Designing an antibody Fv against a DtxR family repressor

A tyrosine on a helix, with leucines and glutamates for neighbours, marks our site on the target, a DtxR family iron (metal) dependent repressor from Erysipelotrichaceae.

Target sequence: MNHSDRLGESAEMYLETILLLEKNGKVRSVDIAKSLNVSKPSVNKAMNVLKEMGFVTQETYGEVHLTEAGRQKASDVYNRHEILCDFLEGVLHVSRENAENDACKIEHVVCDETINKIKEFMKK

Starting Fv: VH: QVQLVQSGAEVKKPGASVKVSCKASGYTFTDYTIHWVRQAPGQGLEWMGYINMEYPIKKYAQNFQDRVTMTRDTSISTAYMELSRLRSDDTAVYYCARFPKGGLEAGFDYWGQGTTVTVSS VL: DIVMSQSPSSLSASVGDRVTITCKSSQSIYSKYHGQNGLAWYQQKPGKSPKLLIYWASRLQSGVPDRFSGSGSGTDFTLTISSLQPEDFATYYCQQYFEGFTFGQGTKLEIK

This is the structural model for those sequences.
């Protein structure tokens, strides 16, 4: 798998977090900082990078929105999360809480080949 | 339109088995798990288990593990629940319901119409 | 298994009343990954399948009137109907989906 075809781990974490927080309504920098347990300056720096990449827009009051491209990338990351959760919980019988936490970490560092092999294994 | 259509009512004797079908339409079948929930007369809702539609992954409630089998046929968008060694206290309405995979959305947003299973001597 | 306990078991109310139903879990149902409590509320009328009202404890399902609201966190949750309508007389269930899937025993809401 070619690493150059994928977003960095940090960018993926932020996009996924924004996607998850949207179900609560408005997403603001303070909400992202609390969710990821990082400083507001770190979030602001990340939001500037994501704006440059065309993945988010940001309102004057700190409200953050995914663009169509950002939503697609966040959804791709979330799909990897979902596959890993199915494997950890459904095949290995890991508790739901631990499966979600572990999948959240693994999804950003695992290559596409590994994900595809996991999917193939689960279809057996 | 999202629909879950279940097979018709069944009358069984104790010790028999019943197999209820749930045919899905109007959505991508593999984007949701199918759960089975029963309701005895005058009683609340009791979760029985689920089956993943994309992968043959299943999970059963502890008190049904020895008697329930959940299967699916993705080619006809149909899930099945079979309950064996029926007892009179298995008399209930059996529902199928869908649950979104991964939890971006959540909750049982669509249910089948229910299948009445009566177990009597 | 996580046990869900509803109160009251039944109540009577009049059209226009504010109604509150509570649900307690035997342990926390807060998901760190989702940043939300894995709780849903359902309405069921006699002879009908349940209808989803609320998910993630406070998120209103599409098509559900905004007089329904959910609140709470950790182990204690509340469904509120701000101004009861004739069509709201039904049985209400909470349900956790944090670890496994378990329902409360239900609360029957009757016309006074």
């Amino acid at each position: 798998m070619n690493h150059s075809d994928r977003l960095g781990e940090s960018a993926e974490m932020y996009l996924e977090t924004i996607l998850l927080l949207e179900k609560n309504g408005k997403v603001r920098s303070v909400d992202i900082a609390k969710s990821l347990n990082v400083s507001k300056p770190s979030v602001n720096k990340a939001m500037n990078v994501l704006k440059e990449m065309g993945f988010v827009t940001q309102e004057t009051y700190g409200e953050v929105h995914l663009t169509e491209a950002g939503r697609q990338k966040a959804s791709d990351v979330y799909n990897r999360h979902e596959i890993l959760c199915d494997f950890l919980e459904g095949v290995l019988h890991v508790s739901r809480e631990n499966a979600e936490n572990d999948a959240c970490k693994i999804e950003h560092v695992v290559c596409d080949e590994t994900i595809n092999k996991i999917k193939e294994f689960m279809k057996k | 339109q999202v629909q879950l259509v279940q097979s018709g009512a069944e009358v069984k004797k104790p010790g028999a088995s019943v197999k209820v079908s749930c045919k899905a339409s109007g959505y991508t079948f593999t984007d949701y798990t199918i759960h089975w929930v029963r309701q005895a007369p005058g009683q609340g809702l009791e979760w029985m288990g689920y089956i993943n539609m994309e992968y043959p992954i299943k999970k059963y409630a502890q008190n049904f593990q020895d008697r329930v089998t959940m299967t699916r046929d993705t080619s006809i968008s149909t899930a099945y629940m079979e309950l064996s060694r029926l007892r009179s206290d298995d008399t209930a309405v059996y529902y199928c319901a869908r649950f979104p995979k991964g939890g971006l959305e959540a909750g049982f947003d669509y249910w089948g119409q229910g299948t009445t299973v009566t177990v009597s001597s | 298994d996580i046990v869900m306990s509803q109160s009251p078991s039944s109540l009577s109310a009049s059209v226009g009343d504010r109604v509150t139903i509570t649900c307690k879990s035997s342990q926390s149902i807060y998901s760190k990954y989702h940043g939300q409590n894995g709780l849903a509320w359902y309405q069921q009328k006699p002879g009908k399948s349940p209808k989803l009202l609320i998910y993630w404890a406070s998120r209103l399902q599409s098509g559900v009137p905004d007089r329904f609201s959910g609140s709470g966190s950790g182990t204690d949750f509340t469904l509120t109907i701000s101004s009861l309508q004739p069509e709201d007389f039904a049985t209400y269930y909470c349900q956790q989906y944090f670890e496994g899937f378990t329902f409360g025993q239900g609360t029957k809401l009757e016309i006074k």

Numbering is sequential along each chain. Binder residues carry VH or VL, and all others belong to the target. Every structure and outcome here is a computed prediction, untested by experiment.

At the start, VH CDR3 meets that tyrosine, Y78, while VH CDR2 lies against the target's C-terminal end and VL CDR1 reaches between E16 and E100. Each mutant is made from the best design so far, the parent, and its substitutions carry forward only if it scores above that parent.

1. What do we expect from VL Y33→L + VL Q36→H? The tyrosine hydrogen-bonds to E16 and nestles among L20, Y78, H81, E100 and C104, while the glutamine grazes N24. Predicted affinity decreases sharply. The mutant cannot be placed reliably, perhaps because leucine lacks the ring and hydroxyl that fit this pocket.

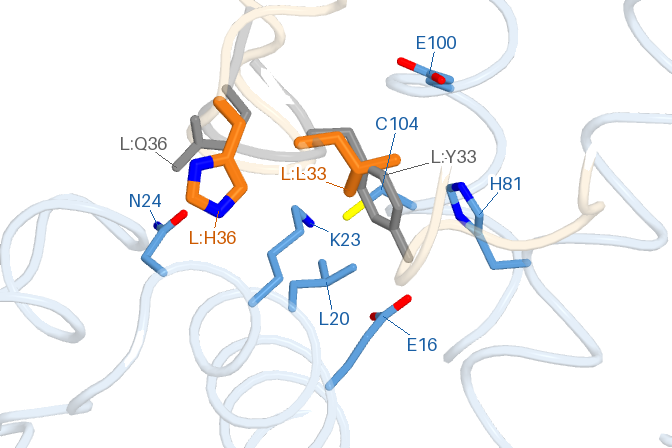
VL Y33→L + VL Q36→H laid onto the parent's pose, with old side chains gray, new ones orange, and target residues including E16, N24 and H81 blue. The close-ups each come from a single predicted structure, whose polar contacts are dashed; the text counts only contacts that most of the models share.

2. How about VH P56→A + VH G102→A? The proline rests against K123, and the glycine backbone hydrogen-bonds to E82. This pair is predicted to impair binding. VH A56 makes no lasting contact, and VH A102 leans on Y78 while VH L104 loses its packing there, suggesting a disturbed loop.

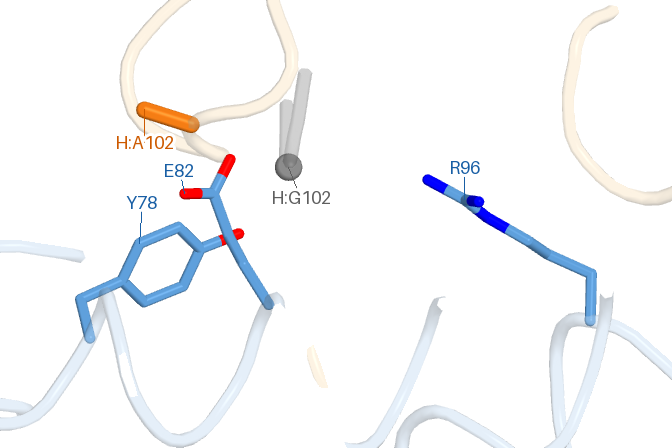
VH G102→A beside Y78, E82 and R96.

3. What follows from VL Y33→N + VL H34→E? The tyrosine fills its pocket, and the histidine hydrogen-bonds to E100. The result is a large predicted loss. No dependable pose emerges, but emptying the pocket while putting an acid near E100 is a plausible cause.

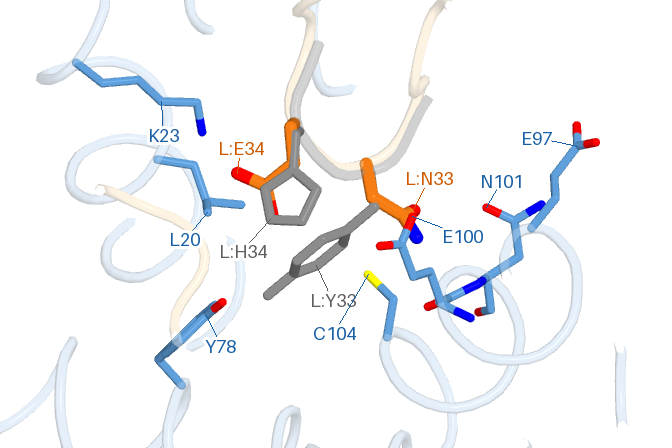
VL Y33→N + VL H34→E laid onto the parent's pose near Y78, E97 and E100.

4. Where does VH Y55→L + VH K101→D take us? This tyrosine lies against K119, M122 and K123, and the lysine against E82. The mutant scores far below the parent. Its placement is uncertain, though aspartate may repel E82 and leucine may cover the last helix less well.

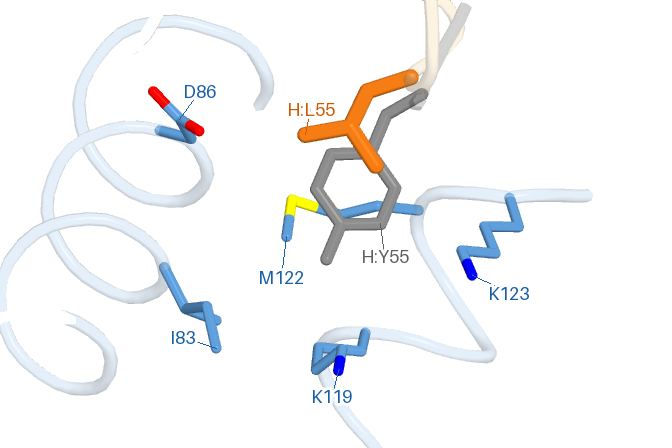
VH Y55→L near K119, M122 and K123.

5. What if we make VH P56→W + VL Y33→D, changing the residues against K123 and in the E16 pocket? Predicted affinity decreases. VH W56 touches K123 and K124 and forms a backbone hydrogen bond with M122, but VL D33 retains only E100, a like charge. The cost in the pocket probably outweighs the added contacts.

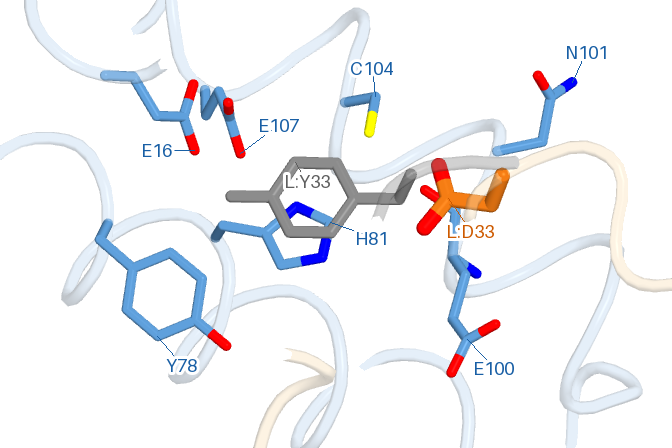
VL Y33→D among E16, Y78, H81 and E100.

6. And VL Y33→D + VL H34→F, replacing the hydrogen-bond partners of E16 and E100? These are predicted to impair binding severely. There is no trustworthy pose to inspect, but aspartate seems ill suited among glutamates, and a phenyl ring cannot replace the histidine's hydrogen bond.

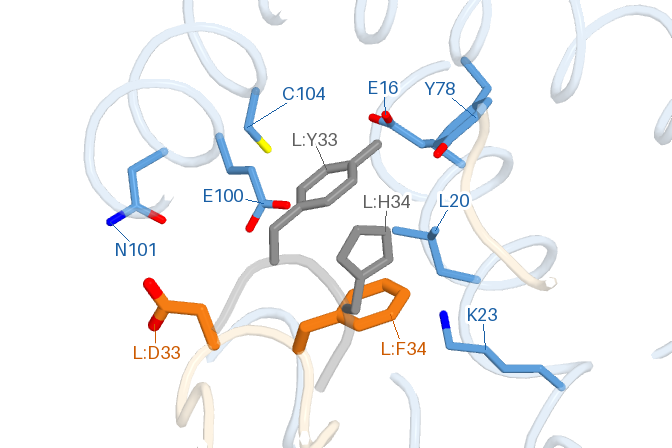
VL Y33→D + VL H34→F laid onto the parent's pose near E16, Y78 and E100.

7. How does VH G102→Y + VL R59→K fare? The glycine backbone bonds to E82, and the arginine lies along K23. It scores about level with the parent. VH Y102 rests on E82 and VL K59 hydrogen-bonds to N24, apparently an even exchange.

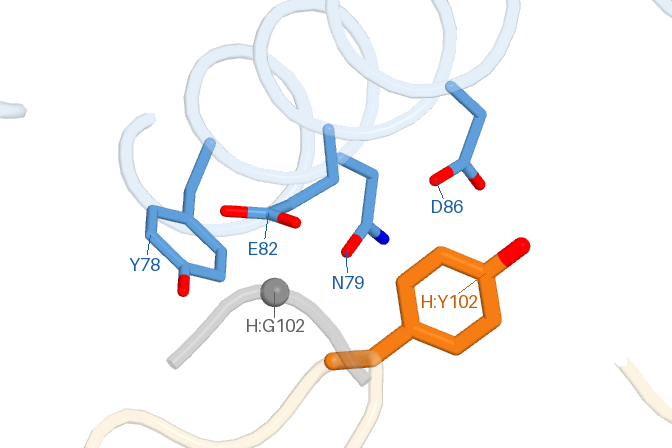
VH G102→Y near Y78, E82 and D86, with the parent laid onto the mutant's pose.

8. What comes of VH G102→V + VL Y33→R, at the E82 backbone bond and the E16 pocket? We get a predicted loss. VL R33 forms salt bridges with E16 and E107 and hydrogen-bonds to H81, but misses L20 and E100. VH V102 meets Y78 as VH L104 loses its packing there. Paired charges seem insufficient to offset these changes.

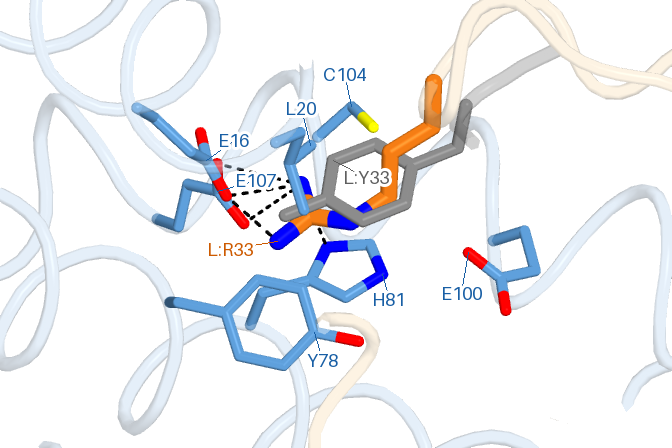
VL Y33→R among E16, H81, C104 and E107.

9. Does VH G102→F + VL R59→Q, again replacing partners of E82 and K23, shift the balance? Predicted affinity is essentially unchanged. VH F102 contacts E82 and I83, and VL Q59 bonds to the K23 backbone. There appears to be room for a ring beside E82.

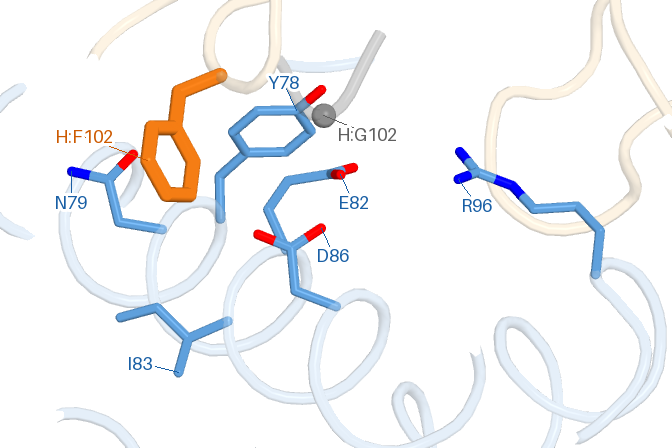
VH G102→F near Y78, E82 and I83.

10. What of VH K101→Y + VH L104→Y? The lysine touches E82, while the leucine sits against L19, L20 and Y78 and bonds to Y78 through its backbone. The predicted loss is large, with no reliable pose. Tyrosine may be too bulky for the leucine's niche, though either substitution could be responsible.

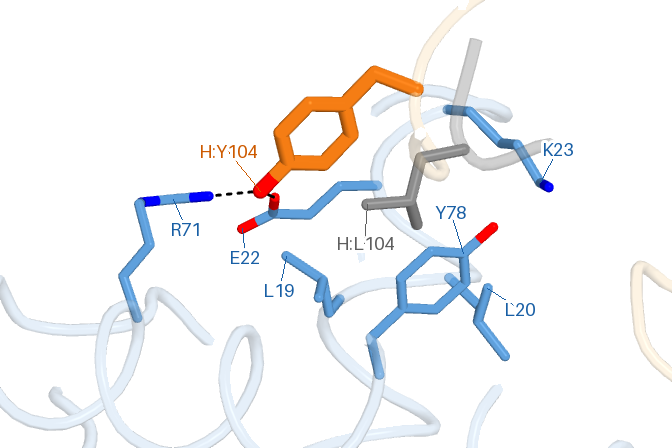
VH L104→Y near L19, L20 and Y78.

11. Which way does VH E54→L + VH G102→A go? The glutamate only brushes K123, and the glycine has its E82 bond. This mutant scores below the parent. VH L54 finds no steady partner, and VH A102 just skims Y78 and E82. Again VH L104 loses its packing against Y78, which may be the shared problem.

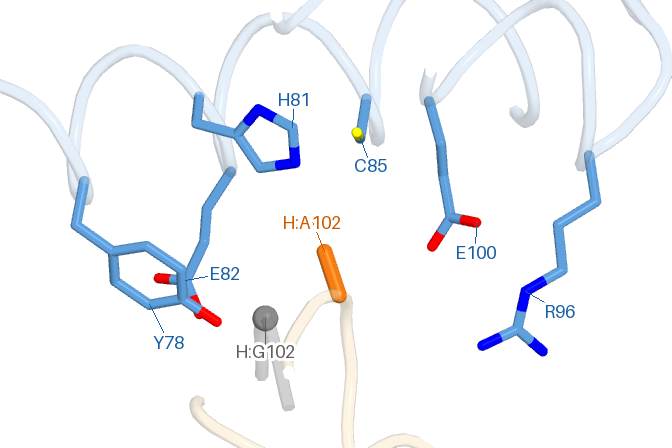
VH G102→A near Y78, H81 and E82.

12. What happens with VH K101→Q + VL W56→L? The lysine contacts E82, while the tryptophan has no regular target partner. Predicted affinity holds about steady. VH Q101 grazes D86, VL L56 stays unengaged, and the backbone bond to E82 passes from VH G102 to VH G103. The lysine's charge thus seems dispensable.

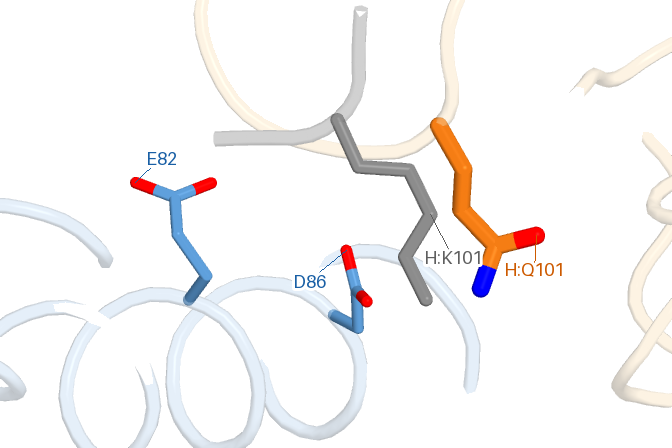
VH K101→Q beside E82 and D86.

13. How would you place VH N52→K + VL Y33→N? The original asparagine brushes D86, and the tyrosine occupies the E16 pocket. There is no clear predicted gain or loss. VH K52 forms a salt bridge with D86, while VL N33 hydrogen-bonds to E97 and touches E100 and N101. These contacts, with further VL CDR1 bonds to E97, may compensate for the missing ring.

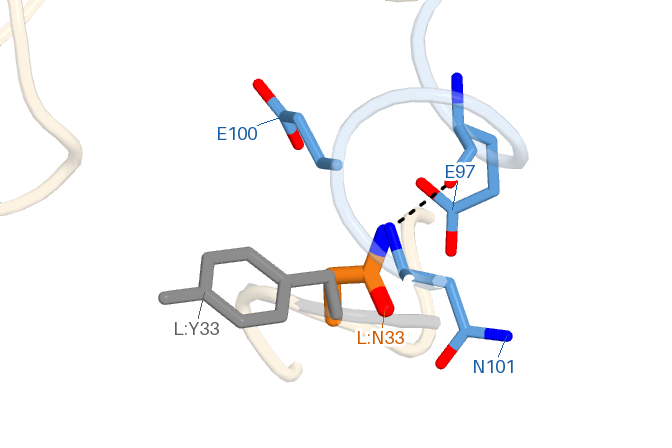
VL Y33→N near E97, E100 and N101, with the parent laid onto the mutant's pose.

14. What about VH G102→N + VH G103→R, where the glycine backbones bond to E82 and Y78 respectively? The pair is predicted to improve binding, and this mutant becomes the parent. VH N102 lies against Y78, and VH R103 keeps the backbone bond while reaching R96. Added packing may outweigh repulsion between the arginines, but we cannot credit either substitution alone.

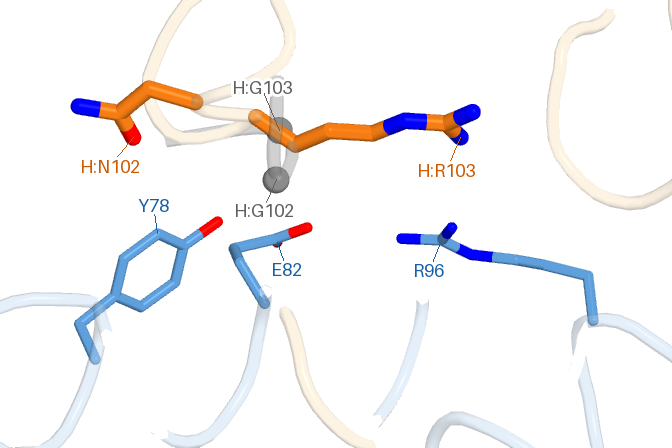
VH G102→N + VH G103→R with Y78, E82 and R96.

15. Where does VH R103→Y + VL R59→W lead? The first arginine engages Y78 and R96, and the second touches K23 and bonds to its backbone. Predicted affinity decreases. VH Y103 contacts L19 and Y78 without the backbone bond, and VL W59 covers K23 and N24. VH L104 loses its Y78 packing, possibly crowded by the neighbouring ring.

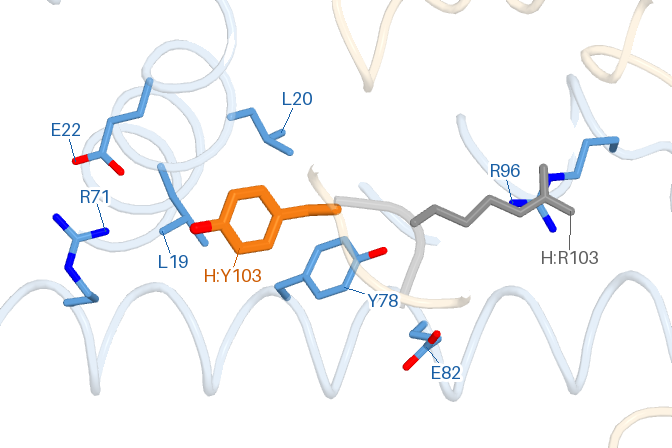
VH R103→Y near L19, Y78 and R96.

16. What does VH P56→V + VL G35→I do? The proline contacts K123, and the glycine scarcely reaches N24. It brings a predicted gain, and both substitutions carry forward. VH V56 touches K124 and bonds backbone to backbone with M122. VL I35 meets L21 and makes a backbone bond to N24. The likely benefit is a closer fit at both edges of the site.

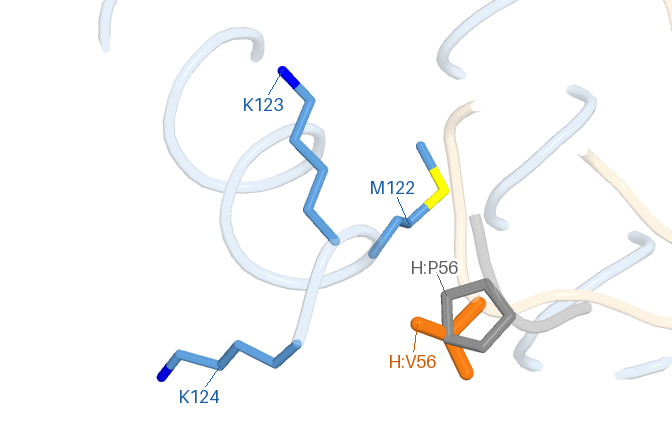
VH P56→V beside M122, K123 and K124.

17. How does VH N52→Y + VL R59→T compare? The asparagine lightly touches D86, and the arginine rests on K23. Predicted affinity increases, giving a new parent. VH Y52 lies against D86 and hydrogen-bonds to it, while VL T59 hardly reaches K23. The D86 contact is a plausible explanation, although no mutant isolates it.

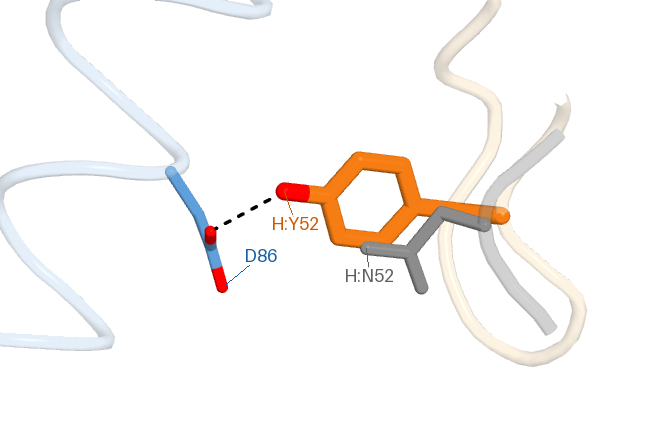
VH N52→Y beside D86.

The best design combines VH N52→Y + VH P56→V + VH G102→N + VH G103→R + VL G35→I + VL R59→T, and it scores far above the start, with a confidently modelled interface.

Final Fv: VH: QVQLVQSGAEVKKPGASVKVSCKASGYTFTDYTIHWVRQAPGQGLEWMGYIYMEYVIKKYAQNFQDRVTMTRDTSISTAYMELSRLRSDDTAVYYCARFPKNRLEAGFDYWGQGTTVTVSS VL: DIVMSQSPSSLSASVGDRVTITCKSSQSIYSKYHIQNGLAWYQQKPGKSPKLLIYWASTLQSGVPDRFSGSGSGTDFTLTISSLQPEDFATYYCQQYFEGFTFGQGTKLEIK

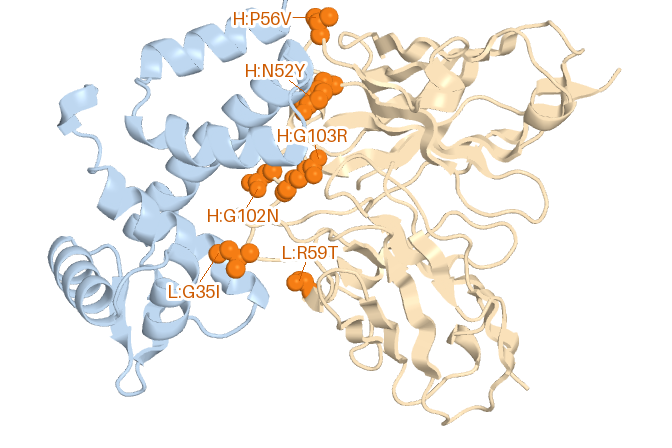
The whole final complex, with the target pale blue, the binder pale orange and side chains that differ from the start as orange spheres.

So what does this target want? At the centre, the predictions favor tyrosine at VL 33 to fill the pocket and bond to E16, and leucine at VH 104 against L19 and Y78. Beside them, they favor asparagine and arginine together at VH 102 and 103, with backbones bonded to E82 and Y78. Around D86 and the C-terminal end, they favor tyrosines at VH 52 and 55 and branched hydrophobic residues at VH 56 and 57. At the other edge, isoleucine at VL 35 suits L21, while VL 59 accepts several polar side chains.

Since the substitutions come in pairs, the cautions are inferences: avoid acids facing E82 or E100, avoid removing the VL 33 ring without compensating contacts, and avoid VH CDR3 changes that loosen VH L104 from Y78.